Editing a nanobody against a bacterial effector binding domain

Our target is a protein from Gammaproteobacteria that contains a bacterial transcription activator effector binding domain. The site is a patch where helices, strands and loops meet.

Here is the target: MELKTTHVGKVLTIERYLSIPEVGPESIVCCAKAYDTAKSLGLSIEGPWHFISFGIPRDTKTQFQVKFCLPVSGTSNELQSQDIKFEFLGPFYCASRNFQGNLNQLFELGYKPLVEEINNLNSTYTGESREVYHAWEGPESESNIVEIQFGLFRE

And here is the starting binder, a nanobody: EVQLVESGGGLVQAGGSLRLSCAASGFTISGQLATWYRQAPGKEREWVAAILPDGNLDYADSVKGRFTISRDNSKNTVYLQMNSLKPEDTAVYYCNVQPAGFGPGGLDYWGQGTQVTVSS

Predicted structure:
């Protein structure tokens, strides 16, 4: 576990309200749209995908806010889409854990250990969490590098 | 190779019980989202019950109180205990498993299904 403040900056964002099972399939459409938009506007892609979730439920039907964020740079502020927008991701204080491997192992080797370590802290969750895909070659690849981040209030 | 194999289906009279099994091979069922779906002929696939990675349980209103989902990590198997069966429960039952993380494009596995037929 690492405690840190991240500084992502300018992103293209697509926001959805989805249930847990809907996020994976919808991400295909959203990532393609954000990538195509960045290319059509001549933006530089500056970092990995950030999937940002707010208030993940403990059921499979409740919808929660998910943002599919692509870090970009460039001077364009002109979007013709009602569905995608620029956003600035400011400082984010979080507990972080990197995971390498197949997505099937992400809960047992990523989420579960991180939550157990956070429970040993005197800290309060903000409700924001992020998956950051530093390396992504498909869900079954053993070469994926996914960083899990849970937002925390400072002291 | 990853596989999910459903079993335990069959013909049963209304009011009866069946226990479905979903046996996983090629990965561990622990820490996954496991879901039972069903599909009657000519209808869309319907969500029935789920067990979340942390063990929390979730049911469709139509089966709540009659069906129980469970997981046995030592046998790498998810179960659906179906009691007080009705003719409306007649369908092919499918097991679906997906990881807790989202990942671009997602990941899920489906079984081939097991038929449940409830006679009146």
């Amino acid at each position: 576990m690492e405690l840190k403040t991240t500084h992502v900056g300018k992103v293209l964002t697509i926001e959805r309200y989805l249930s847990i099972p809907e996020v994976g399939p919808e991400s295909i459409v959203c990532c393609a749209k954000a990538y195509d938009t960045a290319k059509s506007l001549g933006l530089s892609i500056e970092g990995p995908w950030h999937f940002i979730s707010f208030g993940i439920p403990r059921d499979t039907k409740t919808q929660f806010q998910v943002k599919f964020c692509l870090p970009v740079s460039g001077t364009s502020n002109e979007l013709q889409s009602q569905d995608i927008k620029f956003e600035f991701l400011g400082p984010f204080y979080c507990a972080s854990r990197n995971f390498q491997g197949n997505l099937n192992q992400l809960f047992e080797l990523g989420y579960k250990p991180l939550v157990e370590e956070i429970n040993n802290l005197n800290s309060t969750y903000t409700g924001e969490s992020r998956e950051v895909y530093h390396a992504w070659e498909g869900p079954e690849s053993e070469s994926n590098i996914v960083e899990i981040q849970f937002g925390l209030f400072r002291e | 190779e990853v596989q999910l194999v459903e079993s335990g289906g069959g013909l049963v009279q209304a009011g009866g019980s069946l226990r479905l099994s979903c046996a996983a091979s090629g990965f561990t069922i622990s820490g996954q989202l496991a879901t039972w779906y069903r599909q009657a002929p000519g209808k869309e696939r319907e969500w029935v019950a789920a067990i979340l990675p942390d063990g929390n349980l979730d049911y469709a209103d139509s089966v709540k109180g009659r069906f129980t989902i469970s997981r046995d990590n030592s046998k790498n198997t998810v179960y659906l205990q179906m009691n007080s069966l009705k003719p409306e429960d007649t369908a092919v039952y499918y097991c679906n498993v997906q990881p807790a993380g989202f990942g671009p494009g997602g990941l899920d596995y489906w079984g081939q299904g097991t038929q449940v037929t409830v006679s009146s």

None of these binders has been made or tested; structures and outcomes alike are computed. Numbering runs sequentially along each chain, with no antibody scheme. Every edit is to the binder, and each variant is compared with the parent, the best design so far.

We begin with aspartate 54 to glutamine and asparagine 56 to arginine, both in CDR2. This variant's engagement with the target likely fades sharply. The old side chains meet the target's Arg58, through a salt bridge and a backbone hydrogen bond respectively. The variant cannot be placed reliably, but putting a positive charge beside that arginine is a plausible problem.

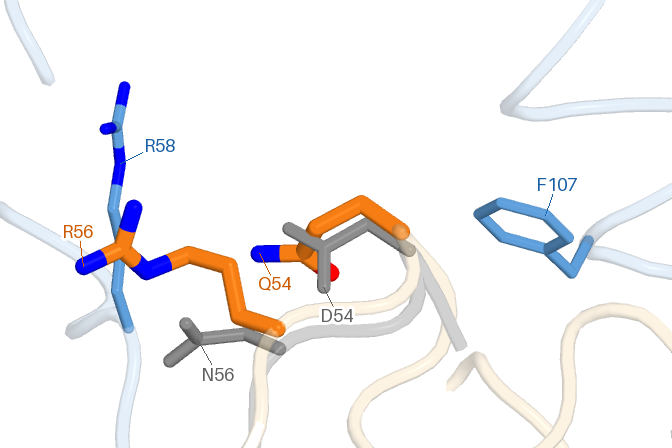
Binder edits Asp54 to Gln and Asn56 to Arg near the target's Arg58 and Phe107, with old side chains gray, new ones orange and target residues blue. In every panel, a dashed line is a polar contact in that particular model; the text counts only contacts that most of the models share.

Next come proline 53 to valine in CDR2 and glycine 105 to tyrosine in CDR3. Set against the parent, this is predicted to be a much weaker binder. Pro53 rests on the target's Phe107, and the Gly105 backbone hydrogen-bonds to the target's Ser27. No dependable pose emerges; perhaps tyrosine has no room there.

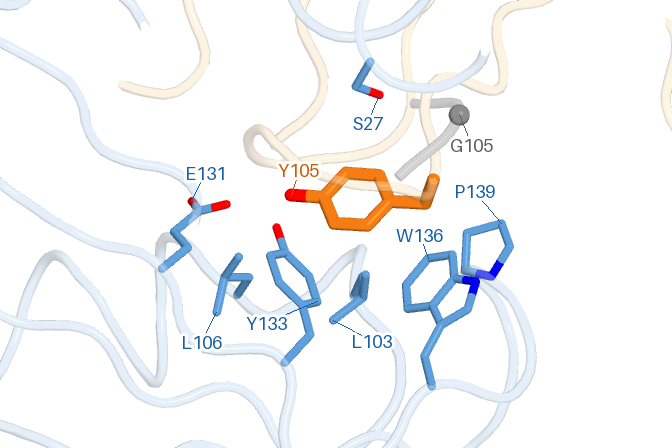
Binder Gly105 to Tyr, with target residues including Ser27, Tyr133 and Trp136.

Now take glycine 31 to leucine in CDR1, with leucine 52 to glycine in CDR2. The variant should bind far less tightly than the parent. Its placement is uncertain. Gly31 only grazes the target, but Leu52 lies along the target's Arg58, Asp59 and Thr60, so removing that side chain may be costly.

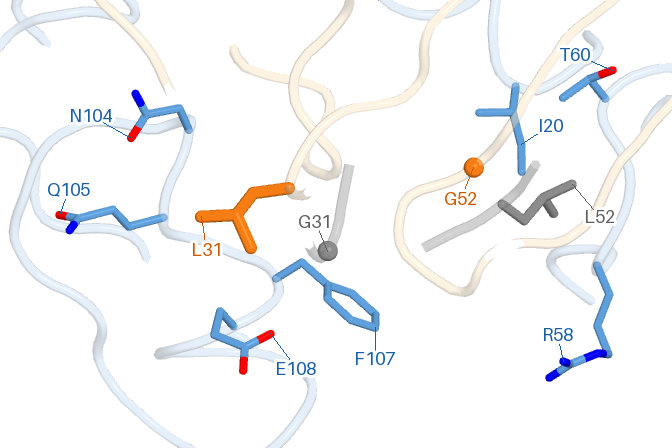
Binder Gly31 to Leu and Leu52 to Gly, with target residues including Arg58, Thr60, Phe107 and Glu108.

Here's my read on serine 30 to asparagine with proline 104 to tyrosine: probably no real difference in affinity. Asn30 preserves the hydrogen bond to the target's Glu108. Tyr104 keeps proline's contacts with the target's Phe51, Tyr133 and Trp136, adding Cys31 and Trp49. The extra contact brings no evident benefit, and we keep the starting design.

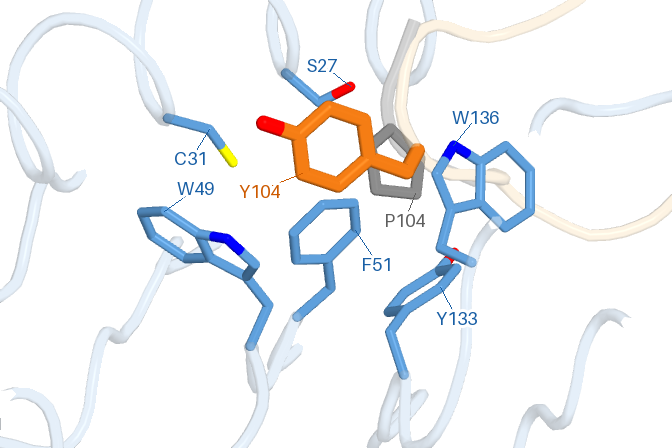
Binder Pro104 to Tyr, with target residues including Trp49, Phe51, Tyr133 and Trp136.

With proline 53 to tryptophan alone, engagement likely intensifies. The larger ring retains the target's Phe107 and also reaches its Ile20, presumably burying more hydrophobic surface. This variant becomes the parent.

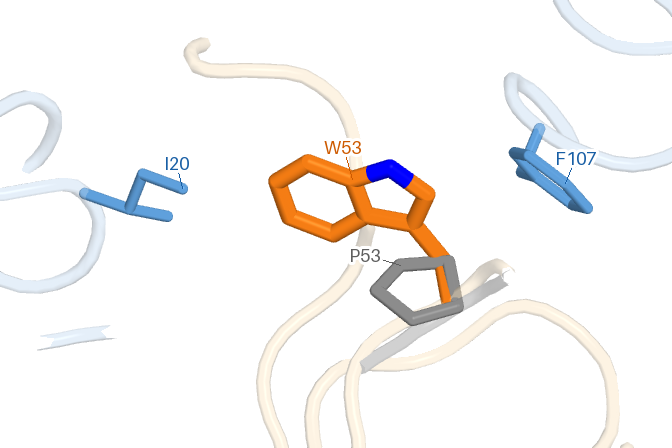
Binder Pro53 to Trp, with the target's Ile20 and Phe107.

The proline 99 to threonine variant, in CDR3, is predicted to be a weaker binder than the parent. Both side chains touch the target's Leu103 and Asn104, though the binder's Leu107 loses contact with that leucine. A small polar side chain may cover this spot less well than a ring does.

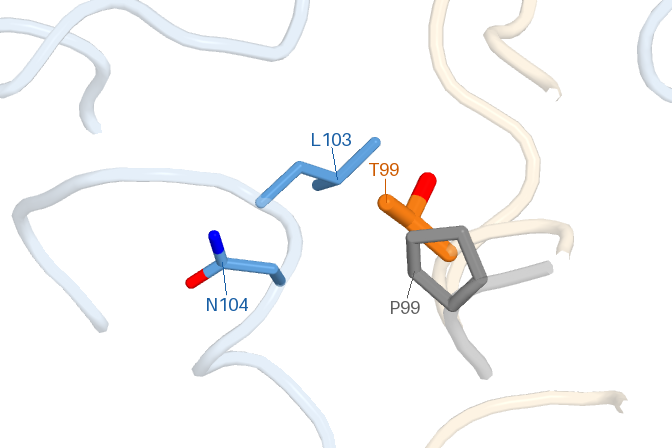
Binder Pro99 to Thr, with the target's Leu103 and Asn104.

Glycine 31 to valine, with glycine 101 to isoleucine, should bind less tightly than the parent. Val31 stays marginal, while Ile101 gains the target's Val23 and Ile56. However, the binder's Trp53 leaves the target's Ile20, and the binder's Gln32 loses its hydrogen bond to the target's Asn104. The added bulk may displace its neighbors.

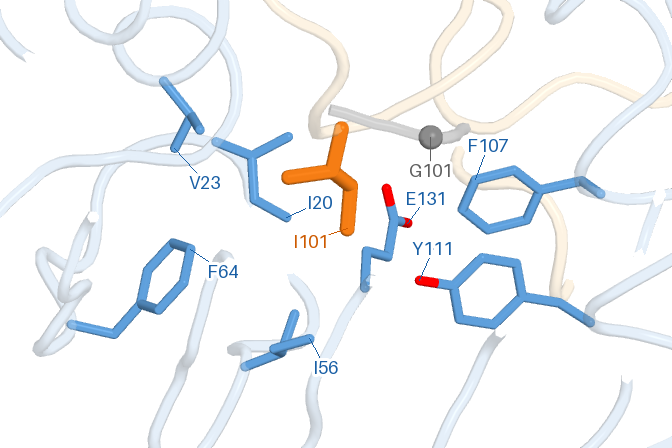
Binder Gly101 to Ile, with target residues including Ile20, Val23 and Ile56.

My read on phenylalanine 102 to arginine, in CDR3, is probably a large loss in affinity. Phenylalanine sits among the target's Ile20, Val23 and Ile56. Arginine finds a hydrogen bond to the target's Ser53 but gives up the isoleucines. I infer that this bond cannot pay for burying a charge in a greasy pocket.

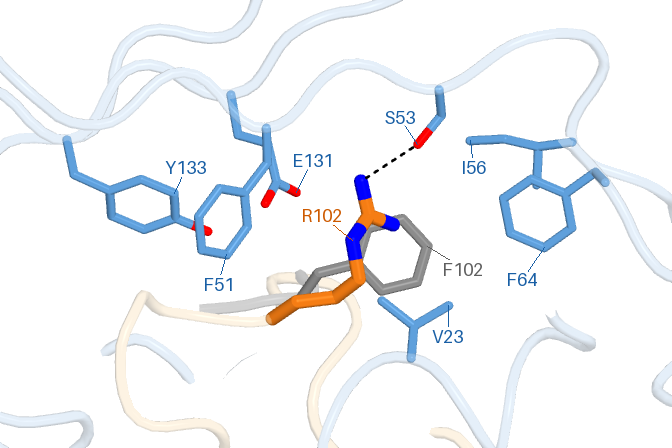
Binder Phe102 to Arg, with target residues including Val23, Phe51, Ser53 and Ile56.

Now we pair aspartate 54 to tryptophan with proline 104 to asparagine. Engagement likely intensifies. Position 54 trades its salt bridge with the target's Arg58 for a place against Phe107, Tyr111, Lys112 and Val115, a helical face well suited to a broad ring. Asn104 largely abandons proline's aromatic partners, while the binder's Phe102 gains the target's Phe51 and Phe64. We cannot divide the credit, and both edits enter the parent.

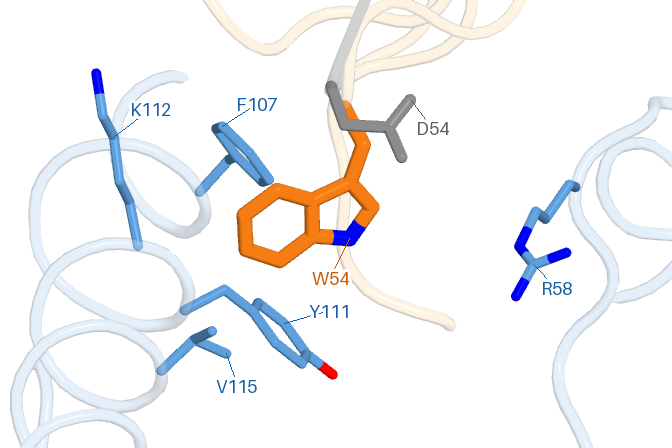
Binder Asp54 to Trp, with the target's Arg58, Phe107, Tyr111, Lys112 and Val115.

Tryptophan 53 to methionine, with glycine 105 to valine, gives a much weaker predicted binder than the parent. Methionine holds the target's Phe107 but loses Ile20. Valine presses against the target's Ile28 and Trp136, where glycine only brushes the surface. Either the lost ring or crowding in CDR3 could be responsible.

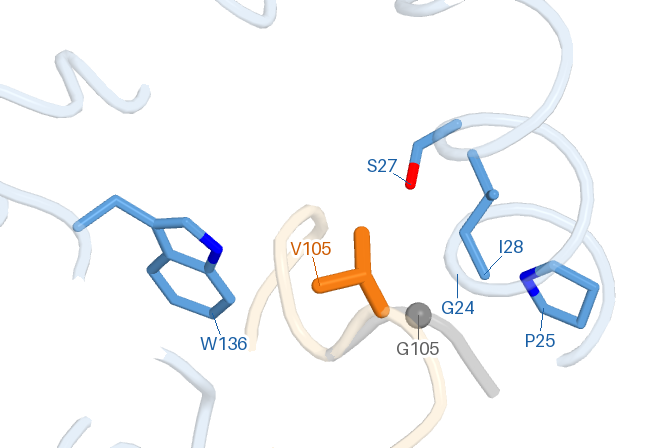
Binder Gly105 to Val, with target residues including Ser27, Ile28 and Trp136.

The variant combining asparagine 56 to aspartate and proline 99 to tyrosine should bind more tightly than the parent. Asp56 turns a simple contact with the target's Arg58 into a salt bridge. Tyr99 still covers the target's Leu103 and Asn104, and extends to hydrogen-bond with Glu140. Either could help, and we carry both forward.

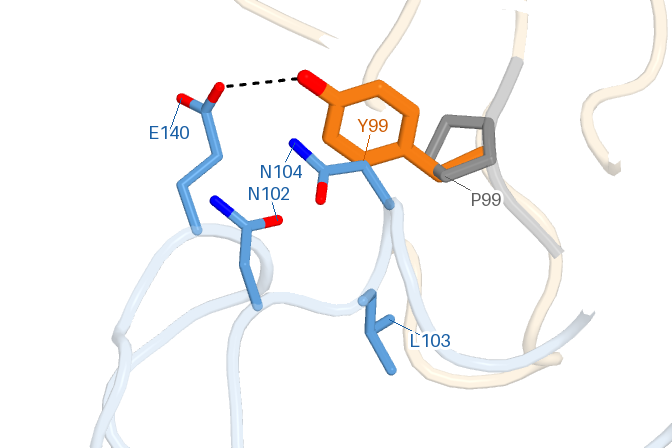
Binder Pro99 to Tyr, with the target's Asn102, Leu103, Asn104 and Glu140.

My read on leucine 52 to aspartate with asparagine 104 to alanine is probably a steep loss in affinity. There is no trustworthy pose to inspect. The binder's Asn104 makes little contact, so I suspect position 52, where a negative charge replaces a hydrophobic side chain beside the target's Asp59.

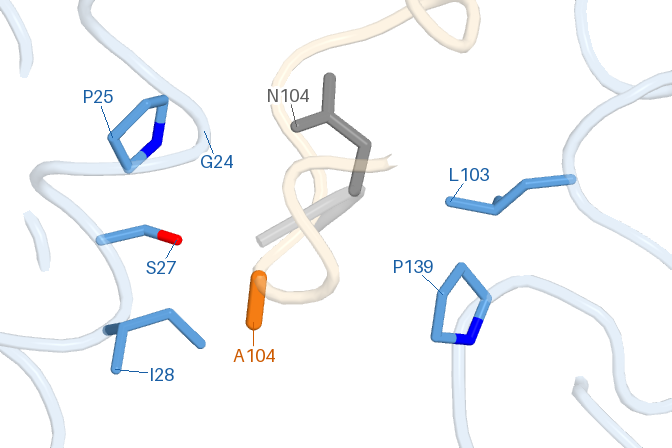
Binder Asn104 to Ala, laid onto the parent's pose, with target residues including Gly24, Leu103 and Pro139.

With glycine 106 to tyrosine, engagement likely fades. Glycine skims the target's Gly24 and Pro25, and tyrosine merely skims its Ile28. Meanwhile the binder's Leu107 loses contact with the target's Glu140, and some CDR1 contacts loosen. The ring seems to shift the interface without finding a seat.

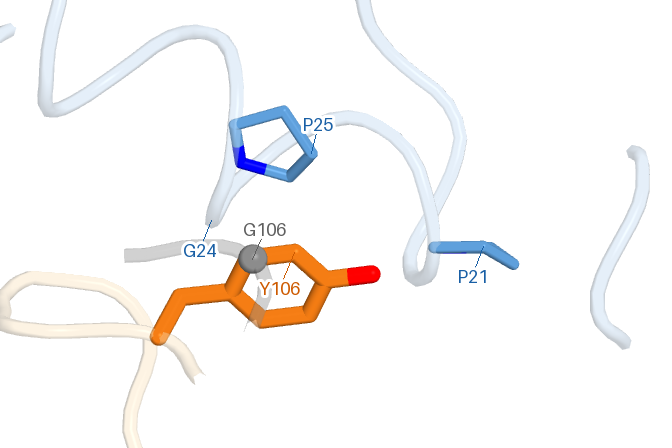
Binder Gly106 to Tyr, with the target's Pro21, Gly24 and Pro25.

The tyrosine 59 to threonine variant is predicted to be about equivalent to the parent. Neither side chain at this CDR2 position makes lasting contact with the target, which probably explains the indifference. The parent stays.

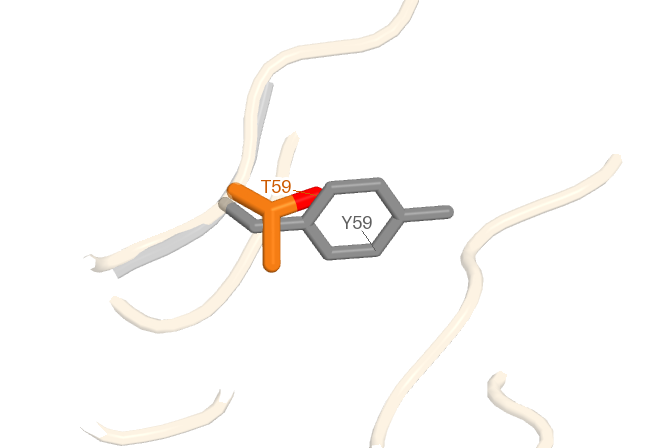
Binder Tyr59 to Thr, with no target residue close enough to draw.

Glutamine 32 to leucine, with aspartate 56 to asparagine, should bind far less tightly than the parent. Leucine still touches the target's Asn104 but cannot make glutamine's hydrogen bond to its backbone. Asparagine stays against the target's Arg58 without the salt bridge. Either polar loss could matter.

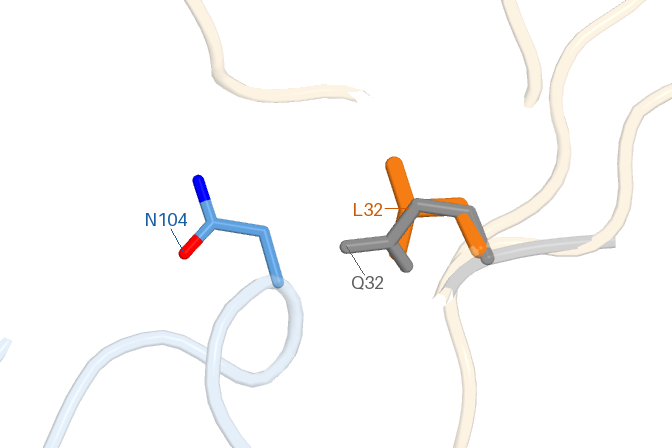
Binder Gln32 to Leu, with the target's Asn104.

My read on aspartate 56 to lysine with leucine 107 to tyrosine is probably a large loss in affinity. Lysine replaces attraction to the target's Arg58 with a like charge, and Tyr107 keeps the target's Pro139 but loses Glu140. The binder's Trp54 also slips off the target's Lys112 and Val115. Repulsion is a reasonable suspect, echoing the earlier arginine at 56.

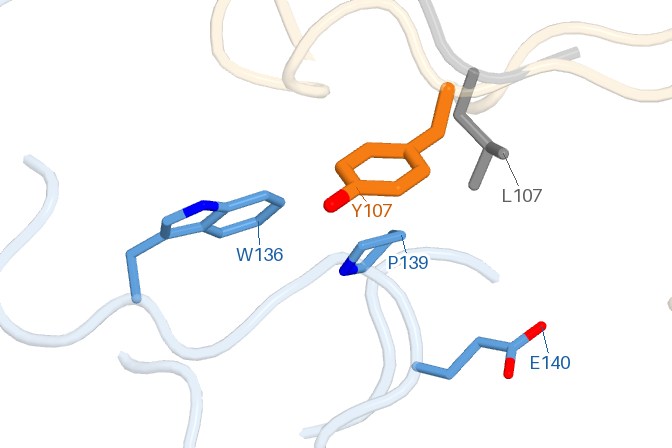
Binder Leu107 to Tyr, with the target's Trp136, Pro139 and Glu140.

The best design overall therefore carries Trp53, Trp54, Asp56, Tyr99 and Asn104. It has a confidently modelled interface and is predicted to bind far better than the start.

Here is its sequence: EVQLVESGGGLVQAGGSLRLSCAASGFTISGQLATWYRQAPGKEREWVAAILWWGDLDYADSVKGRFTISRDNSKNTVYLQMNSLKPEDTAVYYCNVQYAGFGNGGLDYWGQGTQVTVSS

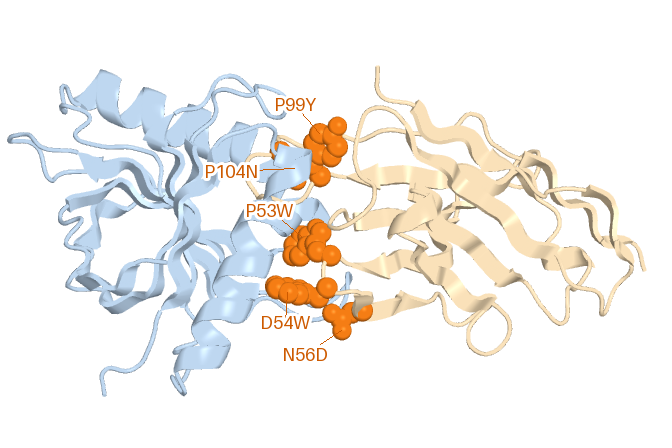
The final complex, with the target pale blue, the binder pale orange and side chains that differ from the start as orange spheres.

So what does this target want? The predictions favor large aromatics at binder positions 53 and 54, covering the target's Ile20 and the helical face around Phe107 and Tyr111, and phenylalanine at 102 in the hydrophobic pocket by the target's Val23 and Ile56. Around these, they favor binder Leu52 along the target's Arg58 loop, Asp56 opposite that arginine, and Tyr99 and Gln32 hydrogen-bonding to the target's Glu140 and Asn104 respectively. Apart from positions 53 and 102, much of that evidence comes from paired edits.

They disfavor arginine at binder position 102, threonine at 99 and tyrosine at 106. More tentatively, they argue against positive charge at 56 and against enlarging the glycines at 31, 101 and 105.